# A nanobody against a Fastidiosibacteraceae helix-turn-helix regulator

The target is a helix-turn-helix transcriptional regulator from Fastidiosibacteraceae, possibly just one domain of the protein.

Target sequence: MSISKNKLSAAQAISEITGHLYFGDMVKSLRMCDNISQAEMARSIGISRQYLCNIESGERKADVELALKFAEYLKHPKEFFISRLLEDQLYTAGLDYTITLKAS

Starting nanobody: QVQLVESGGGVVQAGGSLRLSCAASGSISNFLSLAWYRQAPGNVRRLVAAIYGPGDYINYEDSVRGRFTISRDNAENTVSLQMNSLKPEDTAIYYCNVWQFYRGTGKSVFSWGQGTQVTVSS

Backbone model:
């Protein structure tokens, strides 16, 4: 029998090793904080539940347009979401930077 | 998780002001967000104001924009909500919320206070 009591998504496992909060894990955390199911969120923003699940696990990367839909749906600032998306992309490429966006 | 204690609630006349304060039991410098939520009778808990890190982006619910100001003090590990021009519809239990990321564990954690009552009489 295989036991996976503390099984982590790919995004969570990488985050624990490197100390970085990956974009997918952030999205999952915010969705769960508001008690929103994957099915409900995916339906509302017009993607499949499986696609959202893959984004949250880190098996699939979000683009800027999808991240904006997440920010709008979850009612968080777009600047926060895009900053975290860009940081995640840079970190995956081996660059540990902090990004802050400022509206012009 | 840090423990959060809200204070500053009470009864005030419409048009009045209150300042809520939230004291954290430990450092909140690693925050992803510092927030105030409120829950009116018979309703779900909803975001009122938040500060997001890094960059200190600030967001307000539309109905409080221009009247409420969220602020933080890292030295005191506190987050505050200045509430001006209060209206009866602002009546609710106000909750402090802190979202933190711990690099050592790679996990983010939400902490909630027990809430403080704000009642605005006409």
């Amino acid at each position: 029998m295989s036991i996976s009591k503390n099984k982590l998504s790919a995004a969570q496992a990488i985050s624990e090793i490197t100390g970085h909060l990956y974009f997918g894990d952030m999205v999952k955390s915010l969705r769960m904080c508001d008690n929103i199911s994957q099915a409900e969120m995916a339906r509302s923003i017009g993607i499949s539940r499986q696609y959202l699940c893959n984004i949250e696990s880190g098996e699939r990367k979000a683009d800027v347009e999808l991240a904006l839909k997440f920010a709008e749906y979850l009612k968080h600032p777009k600047e926060f979401f895009i900053s975290r998306l860009l940081e995640d992309q840079l970190y995956t490429a081996g660059l540990d930077y902090t990004i802050t966006l400022k509206a012009s | 998780q840090v423990q959060l204690v809200e204070s500053g609630g009470g009864v005030v006349q419409a048009g009045g002001s209150l300042r809520l304060s939230c004291a954290a039991s430990g450092s909140i410098s690693n925050f992803l967000s510092l927030a105030w939520y409120r829950q009116a009778p018979g309703n779900v808990r909803r975001l009122v104001a938040a500060i997001y890190g890094p960059g200190d982006y600030i967001n307000y619910e539309d109905s409080v924009r221009g009247r409420f100001t969220i602020s933080r003090d890292n030295a005191e590990n506190t987050v505050s909500l200045q509430m001006n021009s209060l209206k009866p519809e602002d009546t609710a239990i106000y909750y402090c919320n802190v979202w933190q990321f711990y690099r050592g564990t790679g996990k983010s954690v939400f902490s909630w206070g027990q809430g403080t009552q704000v009642t605005v009489s006409s």

The site combines a loop (G19 to L21), a helical face (M26 to C33) and a stretch from H76 to R84, with T98 and L101 alongside. Both chains are numbered sequentially, so nanobody positions follow no antibody scheme. All structures and binding effects here, however plausible, are computed rather than measured.

## CDR3 and the aromatic core

The first candidate makes G106L in CDR3, where glycine grazes target S15 and E16. Predicted affinity decreases. Leucine lies against S15, E16 and G19, but this polar edge may offer a greasy side chain little, and the loop may need glycine's flexibility.

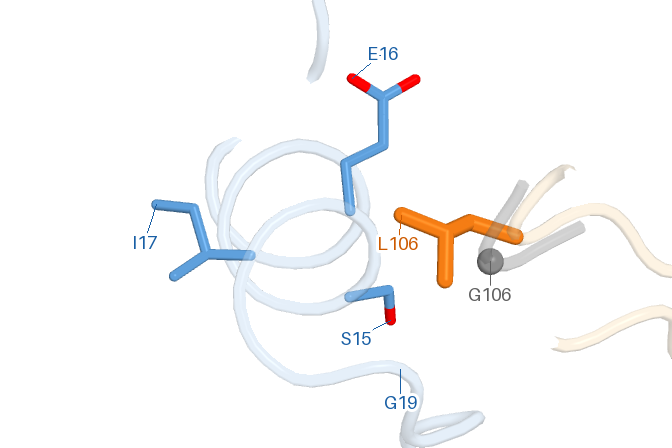
G106L near target S15, E16, I17 and G19, with the old side chain gray, the new one orange and target residues blue. Each close-up shows one of several predicted models, with close polar atoms joined by dashes; the text follows the consensus of the predictions, so the two can differ.

Next come L32W, Y52V and W99L together. Binder L32 touches target L21; Y52 hydrogen-bonds to target H76 and rests against P77 and F80; W99 covers target M26, S29, L30 and F80. The modelled interface deteriorates sharply, and no reliable pose emerges. The damage cannot be assigned to any one mutation.

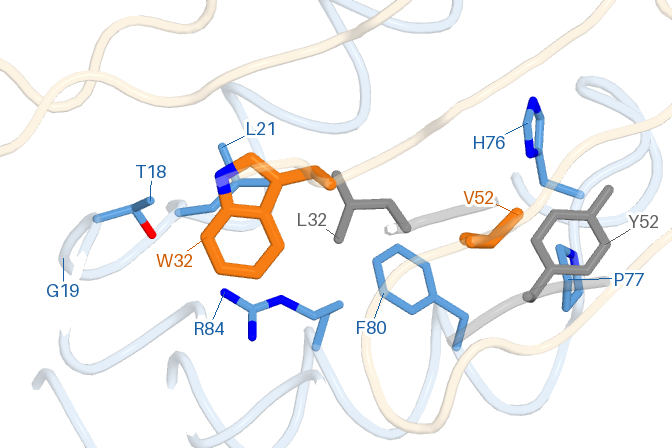
L32W and Y52V with target L21, H76, P77 and F80.

W99F alone shrinks the ring covering that patch, and predicted affinity is essentially unchanged. Phenylalanine gives up target F80 but keeps M26, S29 and L30, apparently enough here. The starting design remains the current lead.

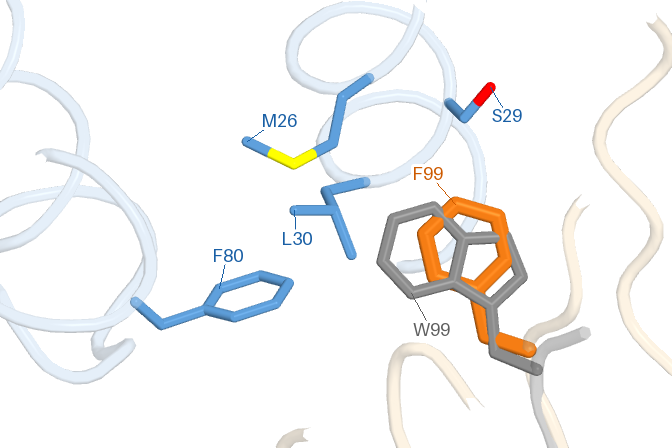
W99F with target M26, S29, L30 and F80.

## CDR2 beside target R84

G53E replaces a glycine that only brushes target F80 and R84. This is predicted to strengthen binding, and the candidate becomes the current lead. Glutamate's contacts are just as faint, so they do not explain the gain, though attraction to the positive R84 is conceivable.

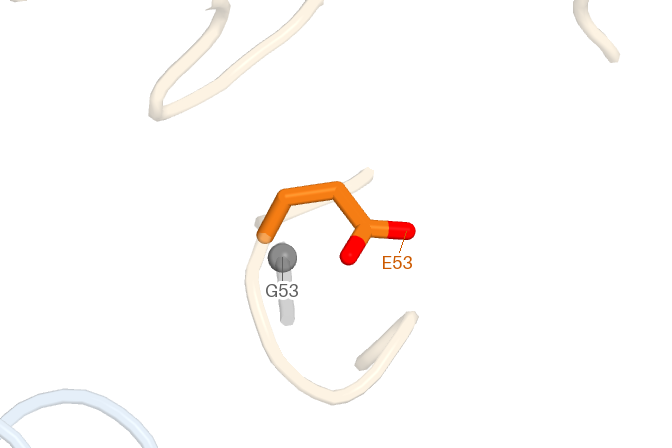
G53E, with no target residue close enough to draw.

P54G removes a proline resting on target R84 and T98. The modelled interface holds about level, and proline stays. Glycine makes no lasting contact and binder Y57 loses its hydrogen bond to target S83, but binder E53 forms a salt bridge with R84, perhaps compensating.

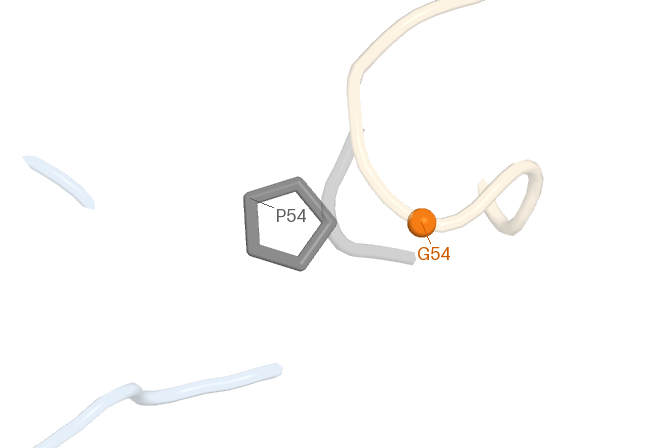
P54G, with the old binder laid onto the new pose and no target residue close enough to draw.

## CDR1 and CDR3 around target L21

L32F puts an aromatic ring where leucine meets target L21. The candidate is expected to be a much weaker binder. Phenylalanine still touches L21, so the contacts leave the loss unexplained; a rigid ring may fit this spot poorly.

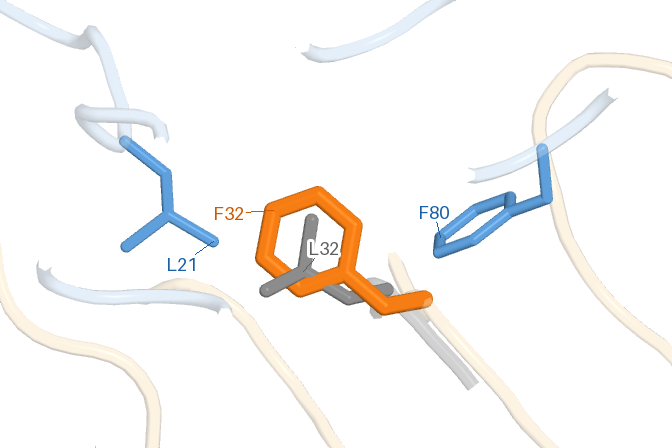
L32F with target L21 and F80.

The following candidate combines L32Y, F101A and G104Q. Besides L32's contact with target L21, binder F101 lies along target G19, H20 and L21, and G104 skims target E16. Predicted affinity decreases. Tyrosine reaches L21, F80 and R84, while alanine and glutamine make no sustained contact. Losing the F101 ring is a plausible cost, but nothing isolates it, and the drop is smaller than with L32F alone.

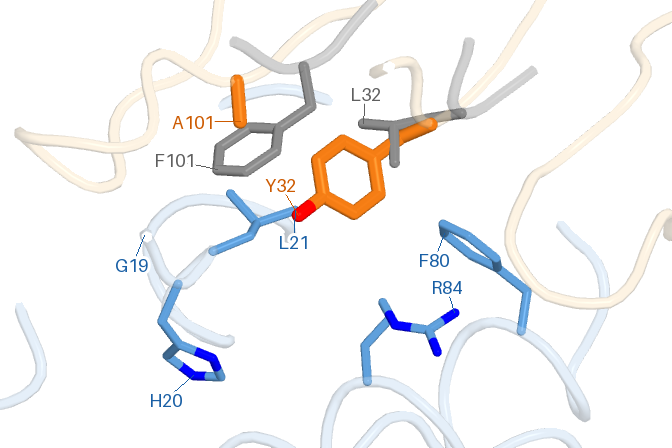
L32Y and F101A with target G19, H20, L21, F80 and R84.

Y102W enlarges a CDR3 residue with no persistent target contact. Predicted binding hardly moves. Tryptophan also fails to engage, suggesting that the position contributes little directly, and the current lead stands.

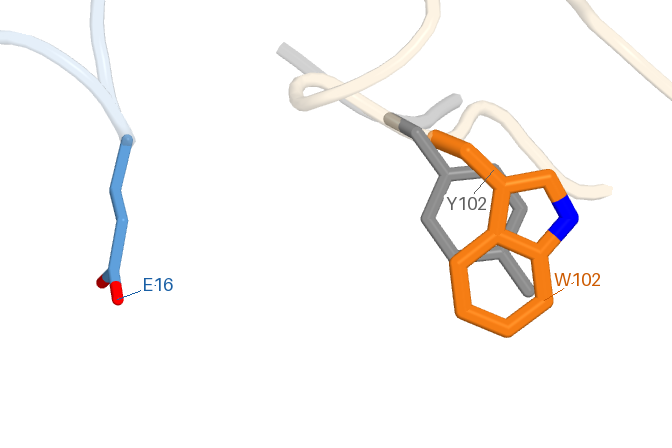
Y102W near target E16.

## The flanks of the site

Y57L replaces a well-connected CDR2 tyrosine, which touches target P77, E79, F80 and L101 and hydrogen-bonds to S83 and the L101 backbone. The modelled interface improves, and leucine joins E53 in the current lead. It retains only P77 and F80, and binder P54 slips off target R84. Perhaps a flexible aliphatic side chain suits this hydrophobic patch, and tyrosine's hydrogen bonds are worth little more than those it could make with water.

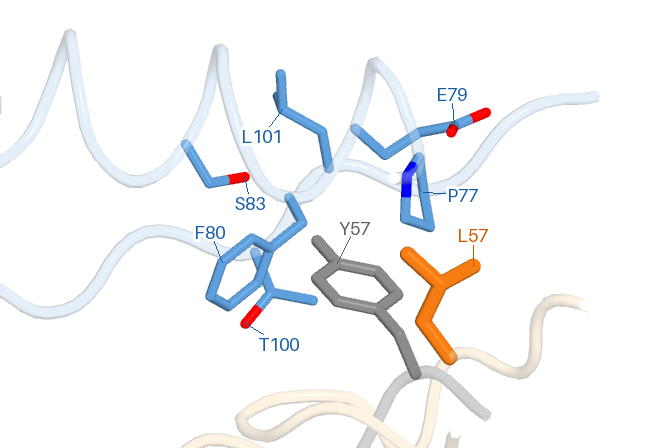
Y57L with target P77, E79, F80, S83 and L101.

F101Y adds a hydroxyl to the binder ring lying along target G19, H20 and L21. It is predicted to weaken binding greatly. Tyrosine hydrogen-bonds to the H20 backbone and keeps L21, but loses the snug contact with G19 and H20, while binder P54 regains target R84. Accommodating the hydroxyl probably displaces the ring from the loop.

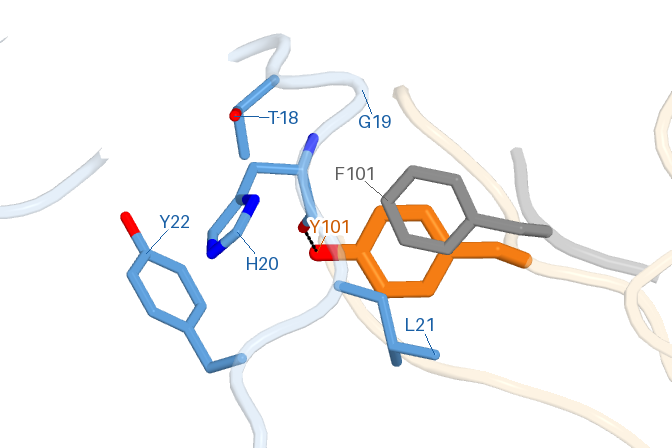
F101Y with target G19, H20 and L21.

L57Y, W99F and G104P are then made together. In the current lead, L57 touches target P77 and F80, W99 touches M26, L30 and F80, and G104 brushes E16 and I17. Predicted affinity decreases steeply. Tyrosine recovers its hydrogen bonds, phenylalanine meets only S29 and L30, and proline just grazes I17. Undoing Y57L likely contributes, and proline may constrain CDR3, but their shares are unknown.

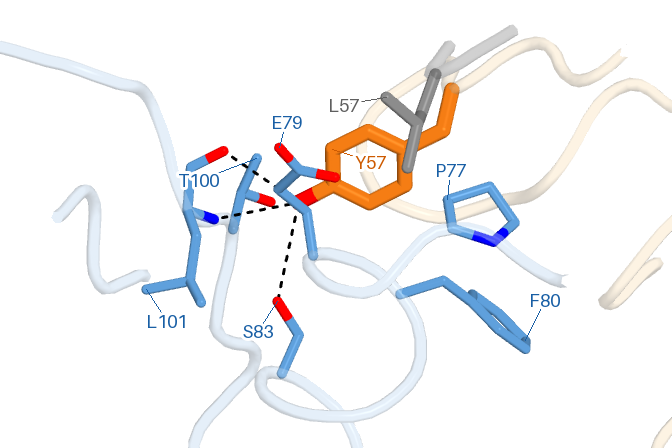
L57Y with target P77, E79, F80, S83 and L101.

## Target H76 and the helix carrying C33

Another candidate combines S33Y, E53S and G104N. Binder S33 has no regular contact, E53 lightly touches target F80 and R84, and G104 skims E16 and I17. This is expected to be a stronger binder, and all three mutations enter the current lead.

Y33 now leans on target H76, the S53 backbone hydrogen-bonds to R84, and N104 only brushes I17. Elsewhere, binder W99 touches target S29, while framework Y37 hydrogen-bonds to target D34 and binder R103 to the G19 backbone. The interface seems to settle more closely, though no single mutation can claim the credit.

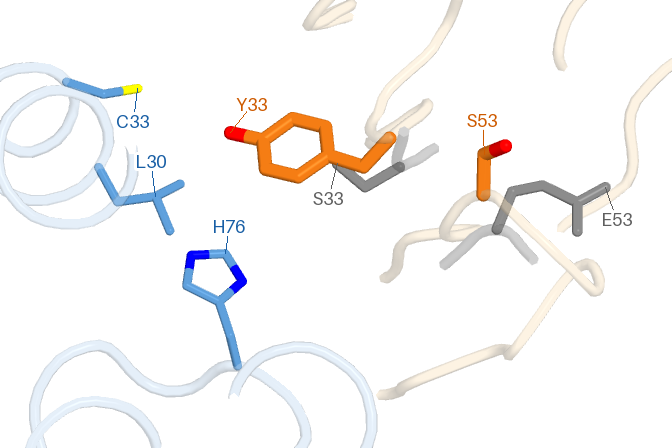
E53S and S33Y with target L30, C33 and H76.

Y33D exchanges the ring against target H76 for a short acid. The modelled interface deteriorates markedly. Aspartate scarcely reaches H76, binder Y37 loses its bond to target D34, and W99 loses target L21. This suggests that the ring matters, although a negative charge near D34 could be harmful in itself.

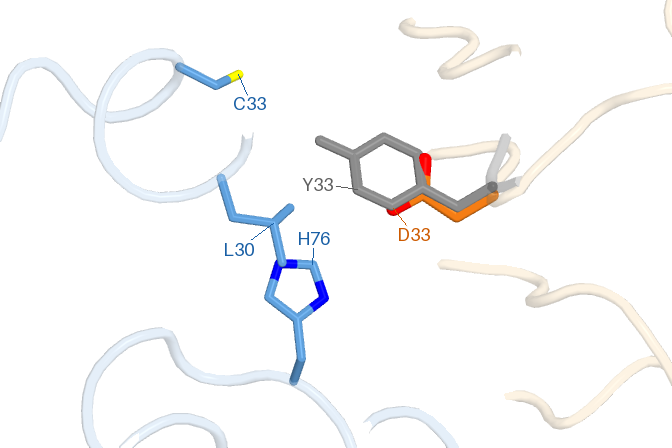
Y33D with target L30, C33 and H76.

F110L alters the CDR3 ring spanning target S29, L30 and C33. Predicted affinity decreases by a wide margin. Leucine keeps only C33, and although binder Y33 picks up L30, S53 loses its bond to target R84. Covering this helical face probably takes a broad, flat side chain.

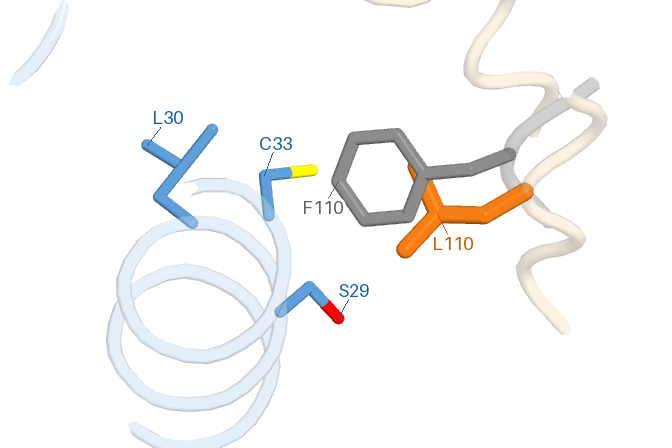
F110L with target S29, L30 and C33.

## Either side of target F80

L57M lengthens a side chain that, in the current lead, touches only target P77. Predicted affinity stays about the same, so leucine is kept. Methionine adds E79 and F80 without evident benefit, consistent with either aliphatic residue serving here.

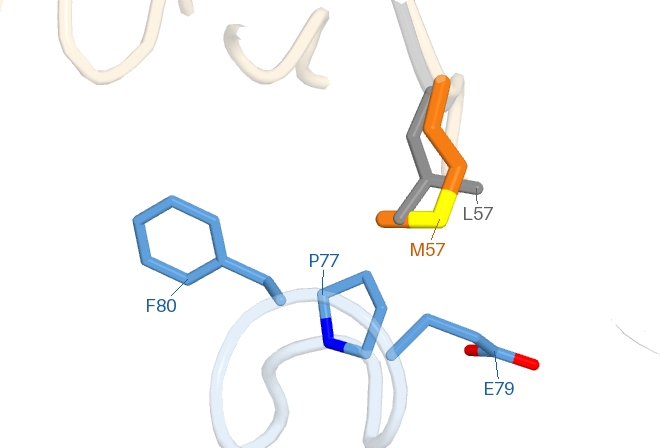
L57M with target P77, E79 and F80.

L32I changes the branching of the residue against target L21. The modelled interface neither improves nor deteriorates appreciably, and the current lead is retained. Isoleucine touches L21 and F80, and binder L57 regains F80, but W99 loses both and Y37 loses its bond to target D34. These shifts may cancel out.

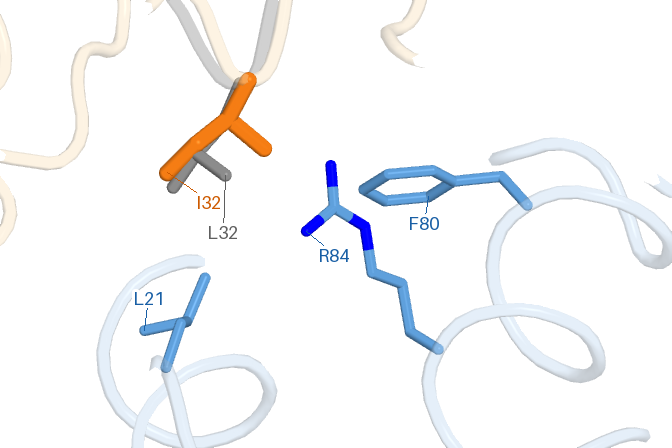
L32I with target L21, F80 and R84.

## What the target asks of a binder

The best design carries S33Y, G53S, Y57L and G104N. Its interface is modelled with confidence, and it is expected to be a far stronger binder than the starting nanobody.

Final sequence: QVQLVESGGGVVQAGGSLRLSCAASGSISNFLYLAWYRQAPGNVRRLVAAIYSPGDLINYEDSVRGRFTISRDNAENTVSLQMNSLKPEDTAIYYCNVWQFYRNTGKSVFSWGQGTQVTVSS

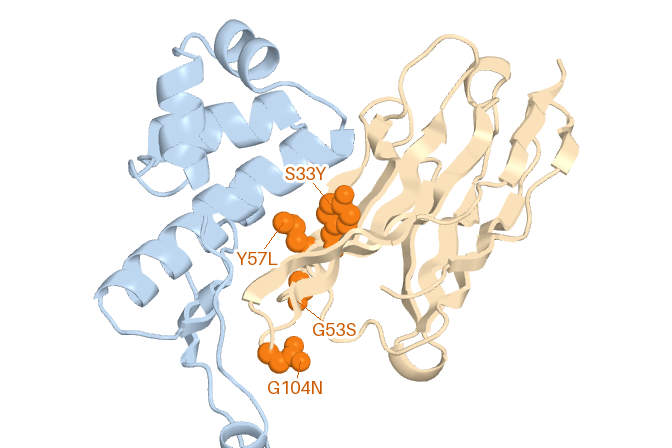
The final complex, with the target pale blue, the binder pale orange and side chains that differ from the start as orange spheres.

The predictions favor aromatic cover across the site: binder F101 along target G19 to L21, F110 over S29, L30 and C33, and Y33 against H76. Binder W99 bridges target L21, M26, L30 and F80, though phenylalanine is tolerated there in the starting design. Binder Y52 sits on target H76, P77 and F80 but is never tested alone.

Aliphatic residues are favored at binder positions 32 (leucine or isoleucine, against target L21) and 57 (leucine or methionine, against target P77). Polar contacts complete the modelled interface: binder Y37 with target D34, the S53 backbone with R84, and R103 with the G19 backbone and, through a salt bridge, D96.

The predictions argue against phenylalanine at binder position 32, aspartate at 33, tyrosine at 101, and leucine at 106 or 110. An extra hydrogen bond is no guarantee of gain: at both 57 and 101, the modelled interface fares better with a nonpolar side chain that forgoes it.